Researcher: The target is a DUF4160 domain-containing protein from Acidobacteriota: MPTIWRSGGFRFVIWPDDHTPPHIHVVRGDRVVAVVNLAVDGHPISIRVNYGMKRQEMAFALAVVGENNDLFTREWVKIHGKW

The starting nanobody is: EVQLLESGGGLVQAGDSLRLSCAASGRLNSDRVDGWFRQAPGKEREFVAAIDYIDGSTYYADSVKGRFTISRDNAKNTVYLQMNSLKPEDTAIYYCAAIEFYSRGGTPEYDVSIYWGQGTQVTVSS

This is the structural model for those sequences.
């Protein structure tokens, strides 16, 4: 629901009624196209689920998450209180 | 450690062509996507083009389709971006990236490693 970032036709969304580990829903149009776990506690970014994007398409979304991981983690904490 | 080094940037005129190279040193996972991104002054870094290392599938931003071509030379461990019909709007620092995927085994999840080059400036004058 709350979009925290927009880039390249994607929206990056954190849902308020969701659970750890910290993650981002990647949305294109009206559709969630991937769920990406944020890099926290020394763990790298990971793909939780891909709903049919080709890897080369998904590379853009992963680059955006990587560039903005600290911001997205802070927004997660604002919404959920911790991770 | 993996290092990516871009080269081939410069100052050109609108309508010109330019080819960027991205040489990788160190060992990269073959399960990866290589790509080009760019960042104009005062703007976000944006996607340009990507190529899947395994099957060679490509993907382009709408703004560059038909003008830019991404390709690979596996023997040289180098990714190229051929930029034709350049416009002033293409002026930016161009970054190459390698996005590696690692299976967690027994799950559908993948760990991801992202490597960036230092960037090379492309300036297109009218």
């Amino acid at each position: 629901m709350p979009t925290i970032w927009r880039s390249g036709g994607f929206r990056f969304v954190i849902w308020p009624d969701d659970h750890t580990p910290p993650h981002i829903h990647v949305v294109r149009g009206d559709r969630v196209v991937a769920v990406v776990n944020l890099a926290v506690d020394g763990h790298p970014i990971s793909i939780r689920v891909n709903y049919g994007m080709k890897r080369q398409e998904m590379a853009f979304a992963l680059a955006v998450v990587g560039e903005n991981n600290d911001l997205f983690t802070r927004e997660w904490v604002k919404i959920h209180g911790k991770w | 450690e993996v290092q990516l080094l871009e080269s081939g940037g410069g100052l050109v005129q609108a309508g010109d062509s330019l080819r960027l190279s991205c040489a990788a040193s160190g060992r990269l996972n073959s399960d990866r996507v290589d790509g080009w991104f760019r960042q104009a002054p005062g703007k976000e870094r944006e996607f340009v083009a990507a190529i899947d290392y395994i099957d060679g599938s490509t993907y382009y931003a709408d703004s560059v389709k038909g003008r830019f071509t991404i390709s690979r030379d596996n023997a040289k461990n180098t990714v190229y971006l051929q930029m034709n019909s350049l416009k002033p709007e293409d002026t930016a620092i161009y970054y190459c990236a390698a996005i590696e995927f690692y299976s967690r085994g027994g799950t559908p999840e993948y760990d991801v490693s992202i490597y960036w080059g230092q960037g090379t400036q492309v300036t297109v004058s009218s």

Where does it sit?

Modeller: Against the target's helical residues from R55 to E67 and the strand at S46 to R48. The nanobody uses all three CDR loops and part of its framework. Numbering is sequential along each chain, not an antibody scheme. Structures and effects on binding are all computed, reflecting how a structure predictor rates the interface, with nothing measured.

Researcher: The first candidate is Y59K/F101N. Y59 in CDR2 rests against target Q56 and E57, and F101 in CDR3 against target I47, R55 and L62. What happens?

Modeller: Predicted affinity decreases, and the nanobody cannot be placed reliably. Losing two aromatic surfaces may be responsible, but their effects are inseparable here.

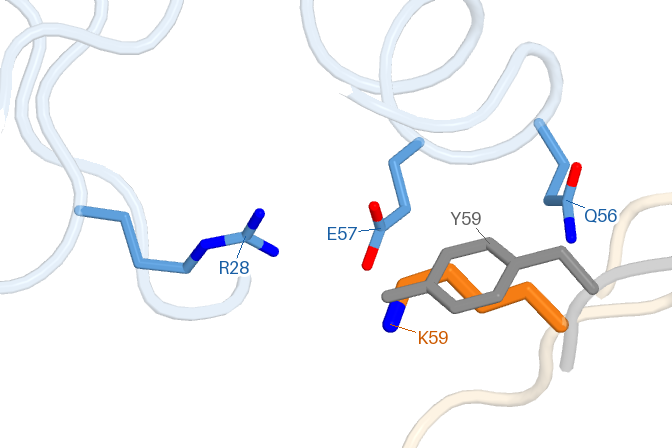
Y59K near target R28, Q56 and E57, with the old side chain gray, the new one orange and target residues blue. The close-ups each come from a single predicted structure, whose polar contacts are dashed; the text follows the consensus of the predictions, so the two can differ.

Researcher: And F101Q/V112M? V112, also in CDR3, touches target I45, I47 and L62 and makes a backbone hydrogen bond with I45.

Modeller: The modelled interface deteriorates sharply, leaving no trustworthy arrangement. Polar glutamine probably suits this hydrophobic patch poorly, and the longer methionine may crowd it.

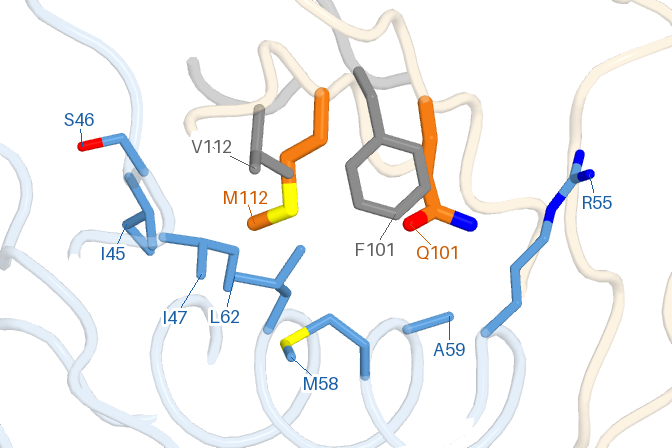
F101Q/V112M with target I45, I47, R55 and L62.

Researcher: What about I114G? This CDR3 isoleucine leans on target L62.

Modeller: It is predicted to be damaging, and the docking becomes uncertain. Glycine removes the side chain covering L62 and may also loosen the loop.

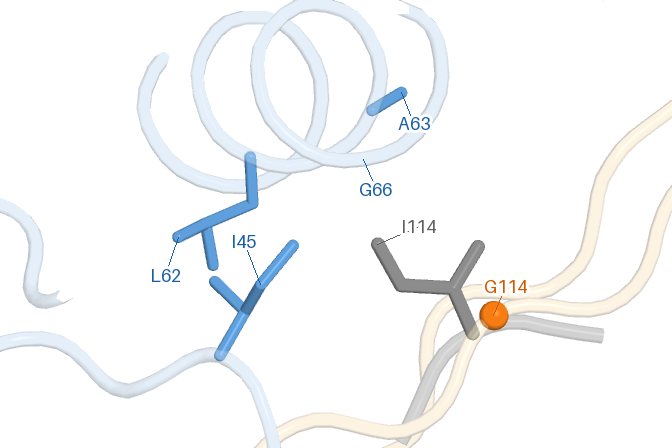
I114G near target I45, L62 and A63.

Researcher: Consider A50Y/I99G. A50 in CDR2 contacts target Q56, and I99 in CDR3 contacts target A59.

Modeller: This is expected to be a much weaker binder, with no dependable placement. Tyrosine may be too large for its space, while glycine could leave a cavity beside the helix.

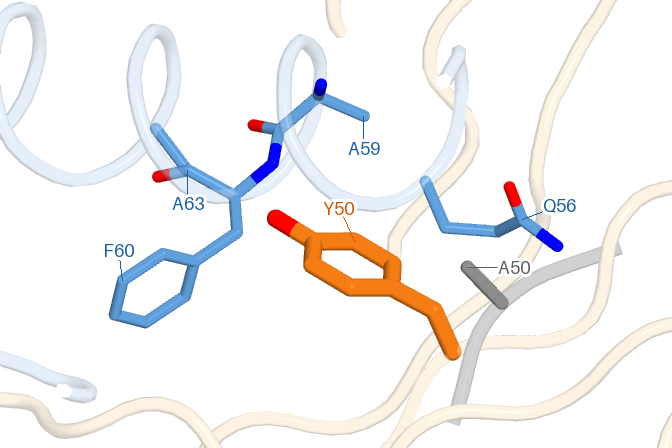
A50Y facing target Q56, A59 and F60.

Researcher: How does D52Y/Y59L fare? D52 in CDR2 only grazes target R55 and Q56, while Y59 lies against target Q56 and E57.

Modeller: The modelled interface improves, making this the best design so far. Y52 lies against target R55, and L59 keeps its predecessor's contacts. Elsewhere, binder F101 adds target M58 and A59, and binder Y110 hydrogen-bonds to R55, though binder D111 leaves target P44. A ring covering the arginine plausibly helps, but either mutation could contribute.

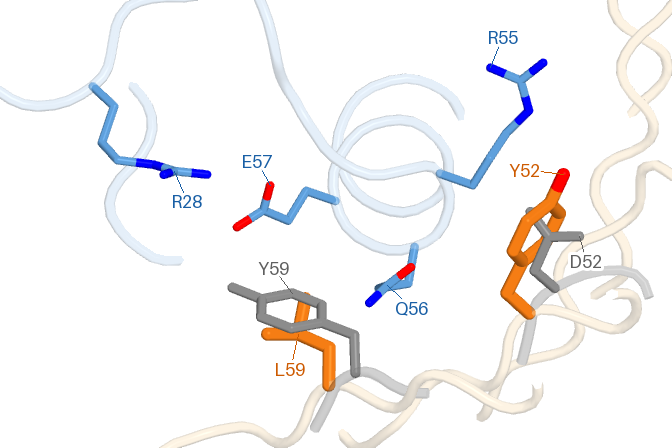
D52Y/Y59L with target R55, Q56 and E57.

Researcher: On that background, F101I? The phenylalanine now spans target I47, R55, M58, A59 and L62.

Modeller: Predicted affinity decreases. Isoleucine reaches only R55 and M58. Neighbouring CDR3 residues pick up some contacts, but binder Y110 loses its hydrogen bond to R55 and V112 slips off target I47. Hydrophobicity alone seems insufficient, and the ring's breadth probably matters.

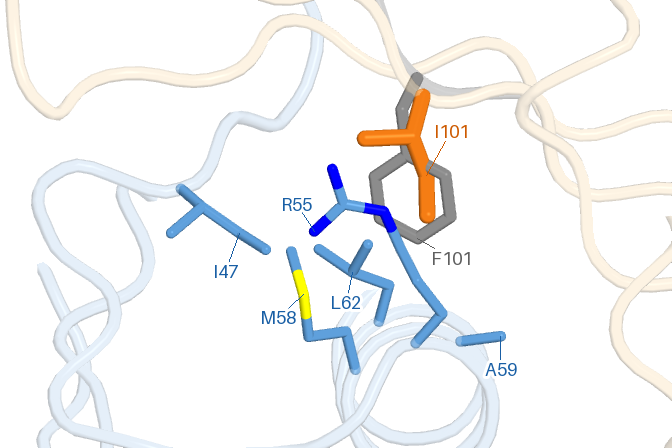
F101I among target I47, R55, M58, A59 and L62.

Researcher: What of A50G/S57D? Both CDR2 residues now just brush target Q56.

Modeller: The pair is predicted to be advantageous and carries forward in the best design so far. D57 forms a salt bridge with target K54, and both hydrogen-bonds to and rests against Q56. G50 remains marginal. The new charge pairing is the likelier explanation, although it is not isolated.

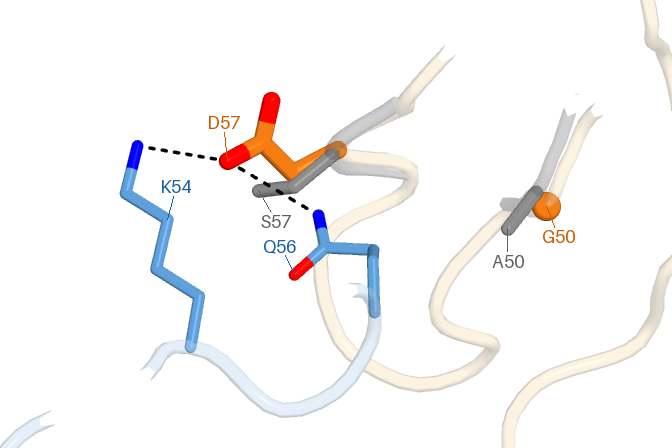
A50G/S57D beside target K54 and Q56.

Researcher: Then D31T/D57N? D31 in CDR1 has a salt bridge to target R55, and D57 engages target K54 and Q56.

Modeller: Predicted affinity falls steeply, and no credible complex emerges. Both replacements are polar but neutral, which suggests that this basic patch needs negative charge opposite it.

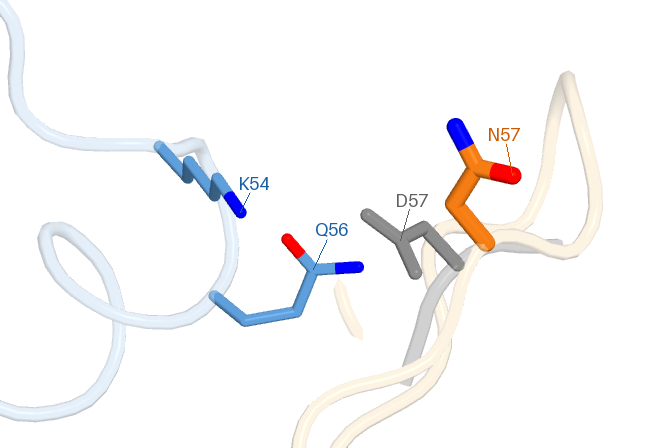
D57N beside target K54 and Q56.

Researcher: And D31N/P108R? D31 pairs with target R55, while P108 in CDR3 skims target R48 and V49.

Modeller: The combination is predicted to be highly damaging. N31 has only a hydrogen bond to R55. R108 gains contact with V49 and a backbone hydrogen bond to target N50, while binder Y110 reaches target M58 and V112 loses target I47. Removing an acid and adding a base near target arginines may outweigh those gains.

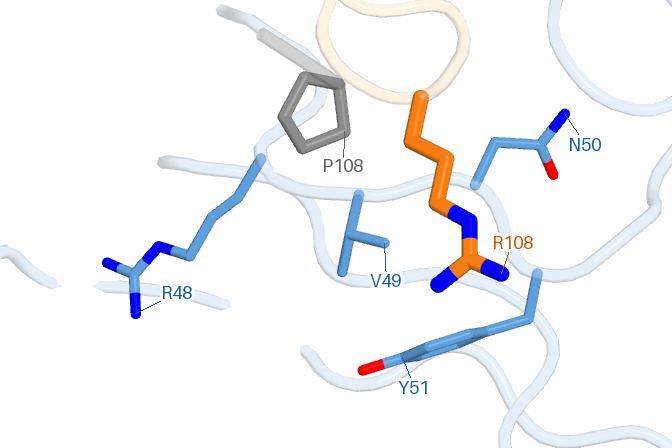
P108R along target R48, V49 and N50.

Researcher: What does Y110E do? This CDR3 tyrosine lies against target I47 and R55, hydrogen-bonding to the backbone of I47 and to R55.

Modeller: Predicted affinity increases, so E110 joins the best design so far. It preserves both interactions with I47 and forms a salt bridge to R55. As this is the only mutation, the gain belongs to it, probably because a carboxylate complements arginine better than a neutral hydroxyl does.

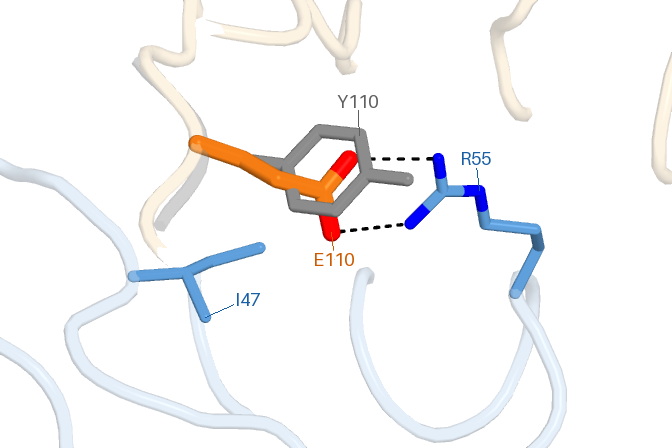
Y110E with target I47 and R55.

Researcher: How about P108Y/E110W? P108 is at the fringe of target R48, and E110 holds target I47 and R55.

Modeller: A far weaker binder is expected. Y108 makes only glancing contacts. W110 keeps the I47 interactions and lies against R55, but bulk apparently cannot replace the salt bridge.

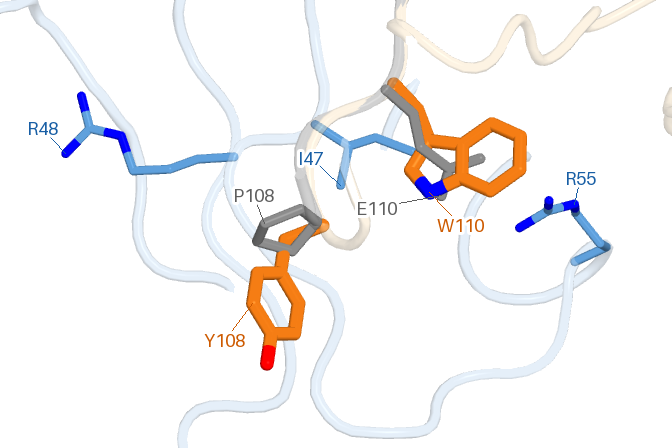
P108Y/E110W near target I47, R48 and R55.

Researcher: And L59Y/E110A? L59 touches target Q56 and E57, and E110 again links to target I47 and R55.

Modeller: The modelled interface deteriorates markedly. Y59 adds a hydrogen bond to target R28, and binder V112 a backbone bond to target I45. However, A110 retains only its backbone bond to I47, and binder I114 leaves target L62. The missing glutamate is a likely cause, though restoring tyrosine may also cost something.

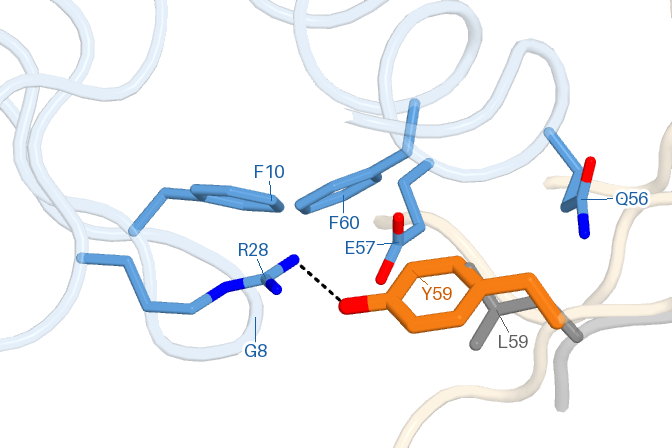
L59Y near target R28, Q56 and E57.

Researcher: What happens with D31G/D57A? Those aspartates pair with target R55 and K54 respectively, and D57 also holds target Q56.

Modeller: Predicted affinity drops substantially. G31 has no lasting contact, A57 hardly reaches Q56, and binder I114 loses target L62. This fits the earlier neutral replacements, without showing which aspartate matters more.

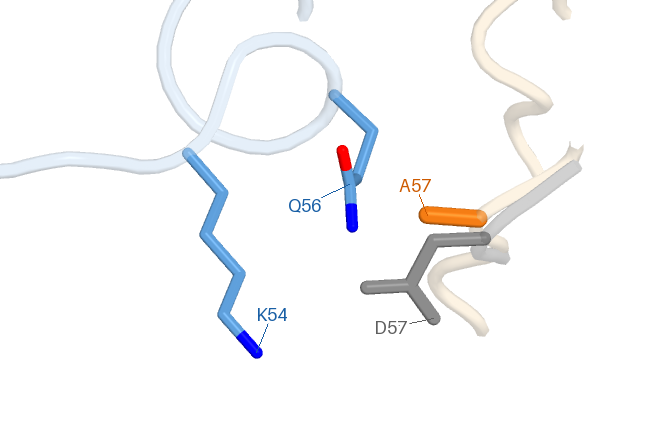
D57A beside target K54 and Q56.

Researcher: Take E110Y/V112L. E110 contacts target I47 and R55, while V112 nestles against target I47 and L62.

Modeller: That is predicted to be severely damaging. Y110 trades the salt bridge for a hydrogen bond and reaches target M58. L112 touches target I45, S46 and L62 but not I47, and binder I114 and W116 lose target L62 and A63 respectively. Tyrosine already ranks below glutamate here, and the larger leucine may also displace its neighbours.

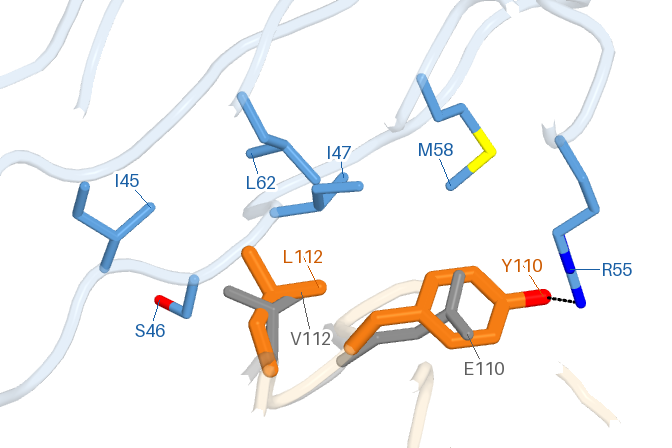
E110Y/V112L with target I45, I47, R55 and L62.

Researcher: What about Y52D/T58L? Y52 covers target R55, and T58 in CDR2 has only slight contact with target Q56.

Modeller: It is expected to be a weaker binder. Both new residues make only faint contacts, and binder F101 loses target M58, although a few contacts appear elsewhere. D52 forms no salt bridge, suggesting that an acid near R55 helps only when suitably positioned.

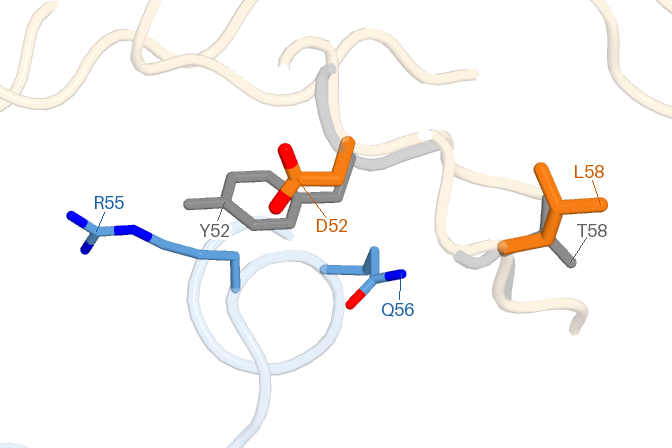
Y52D/T58L near target R55 and Q56.

Researcher: And E110W/I114F? E110 engages target I47 and R55, and I114 sits against target L62.

Modeller: The modelled interface deteriorates greatly. W110 keeps I47 but no longer contacts R55, while F114 touches L62 and adds target I45. The lost salt bridge again seems the likely cause, so phenylalanine's own effect remains unclear.

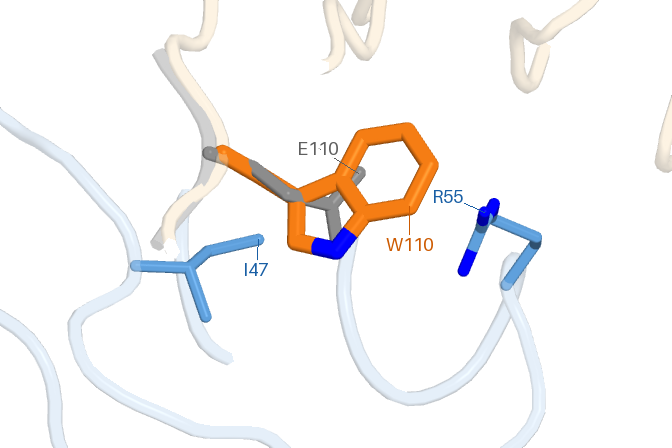
E110W with target I47 and R55.

Researcher: Which design is best overall?

Modeller: The one carrying A50G/D52Y/S57D/Y59L/Y110E. Its modelled interface is confident and greatly improved over the start, though real binding is unknown.

Its sequence is: EVQLLESGGGLVQAGDSLRLSCAASGRLNSDRVDGWFRQAPGKEREFVAGIYYIDGDTLYADSVKGRFTISRDNAKNTVYLQMNSLKPEDTAIYYCAAIEFYSRGGTPEEDVSIYWGQGTQVTVSS

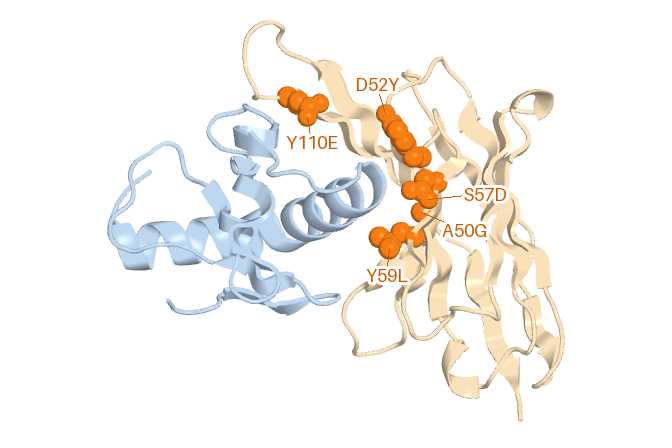
The whole final complex, with the target pale blue, the binder pale orange and side chains differing from the start as orange spheres.

Researcher: So what does this target want from a binder?

Modeller: The predictions favor well-placed acids around its basic patch: binder D31 and E110 against target R55, and binder D57 against target K54 and Q56. The evidence is cleanest for E110, which also ties its backbone to target I47. Alongside them, binder Y52 covers R55 and L59 meets target Q56 and E57, though those two enter only as a pair.

They also favor hydrophobic cover over target I47, M58, A59 and L62, supplied by a broad ring at binder 101 and aliphatic side chains at 99, 112 and 114. Binder framework residues F37, F47 and W116 cover target F60 and A63, and binder R45 pairs with target E67, but no candidate tests these.

The predictions argue against neutralizing the three acids, shrinking F101 or stripping the side chain from I114. Extra bulk at binder 50, 108 or 112 also looks unfavorable, though only paired mutations support that.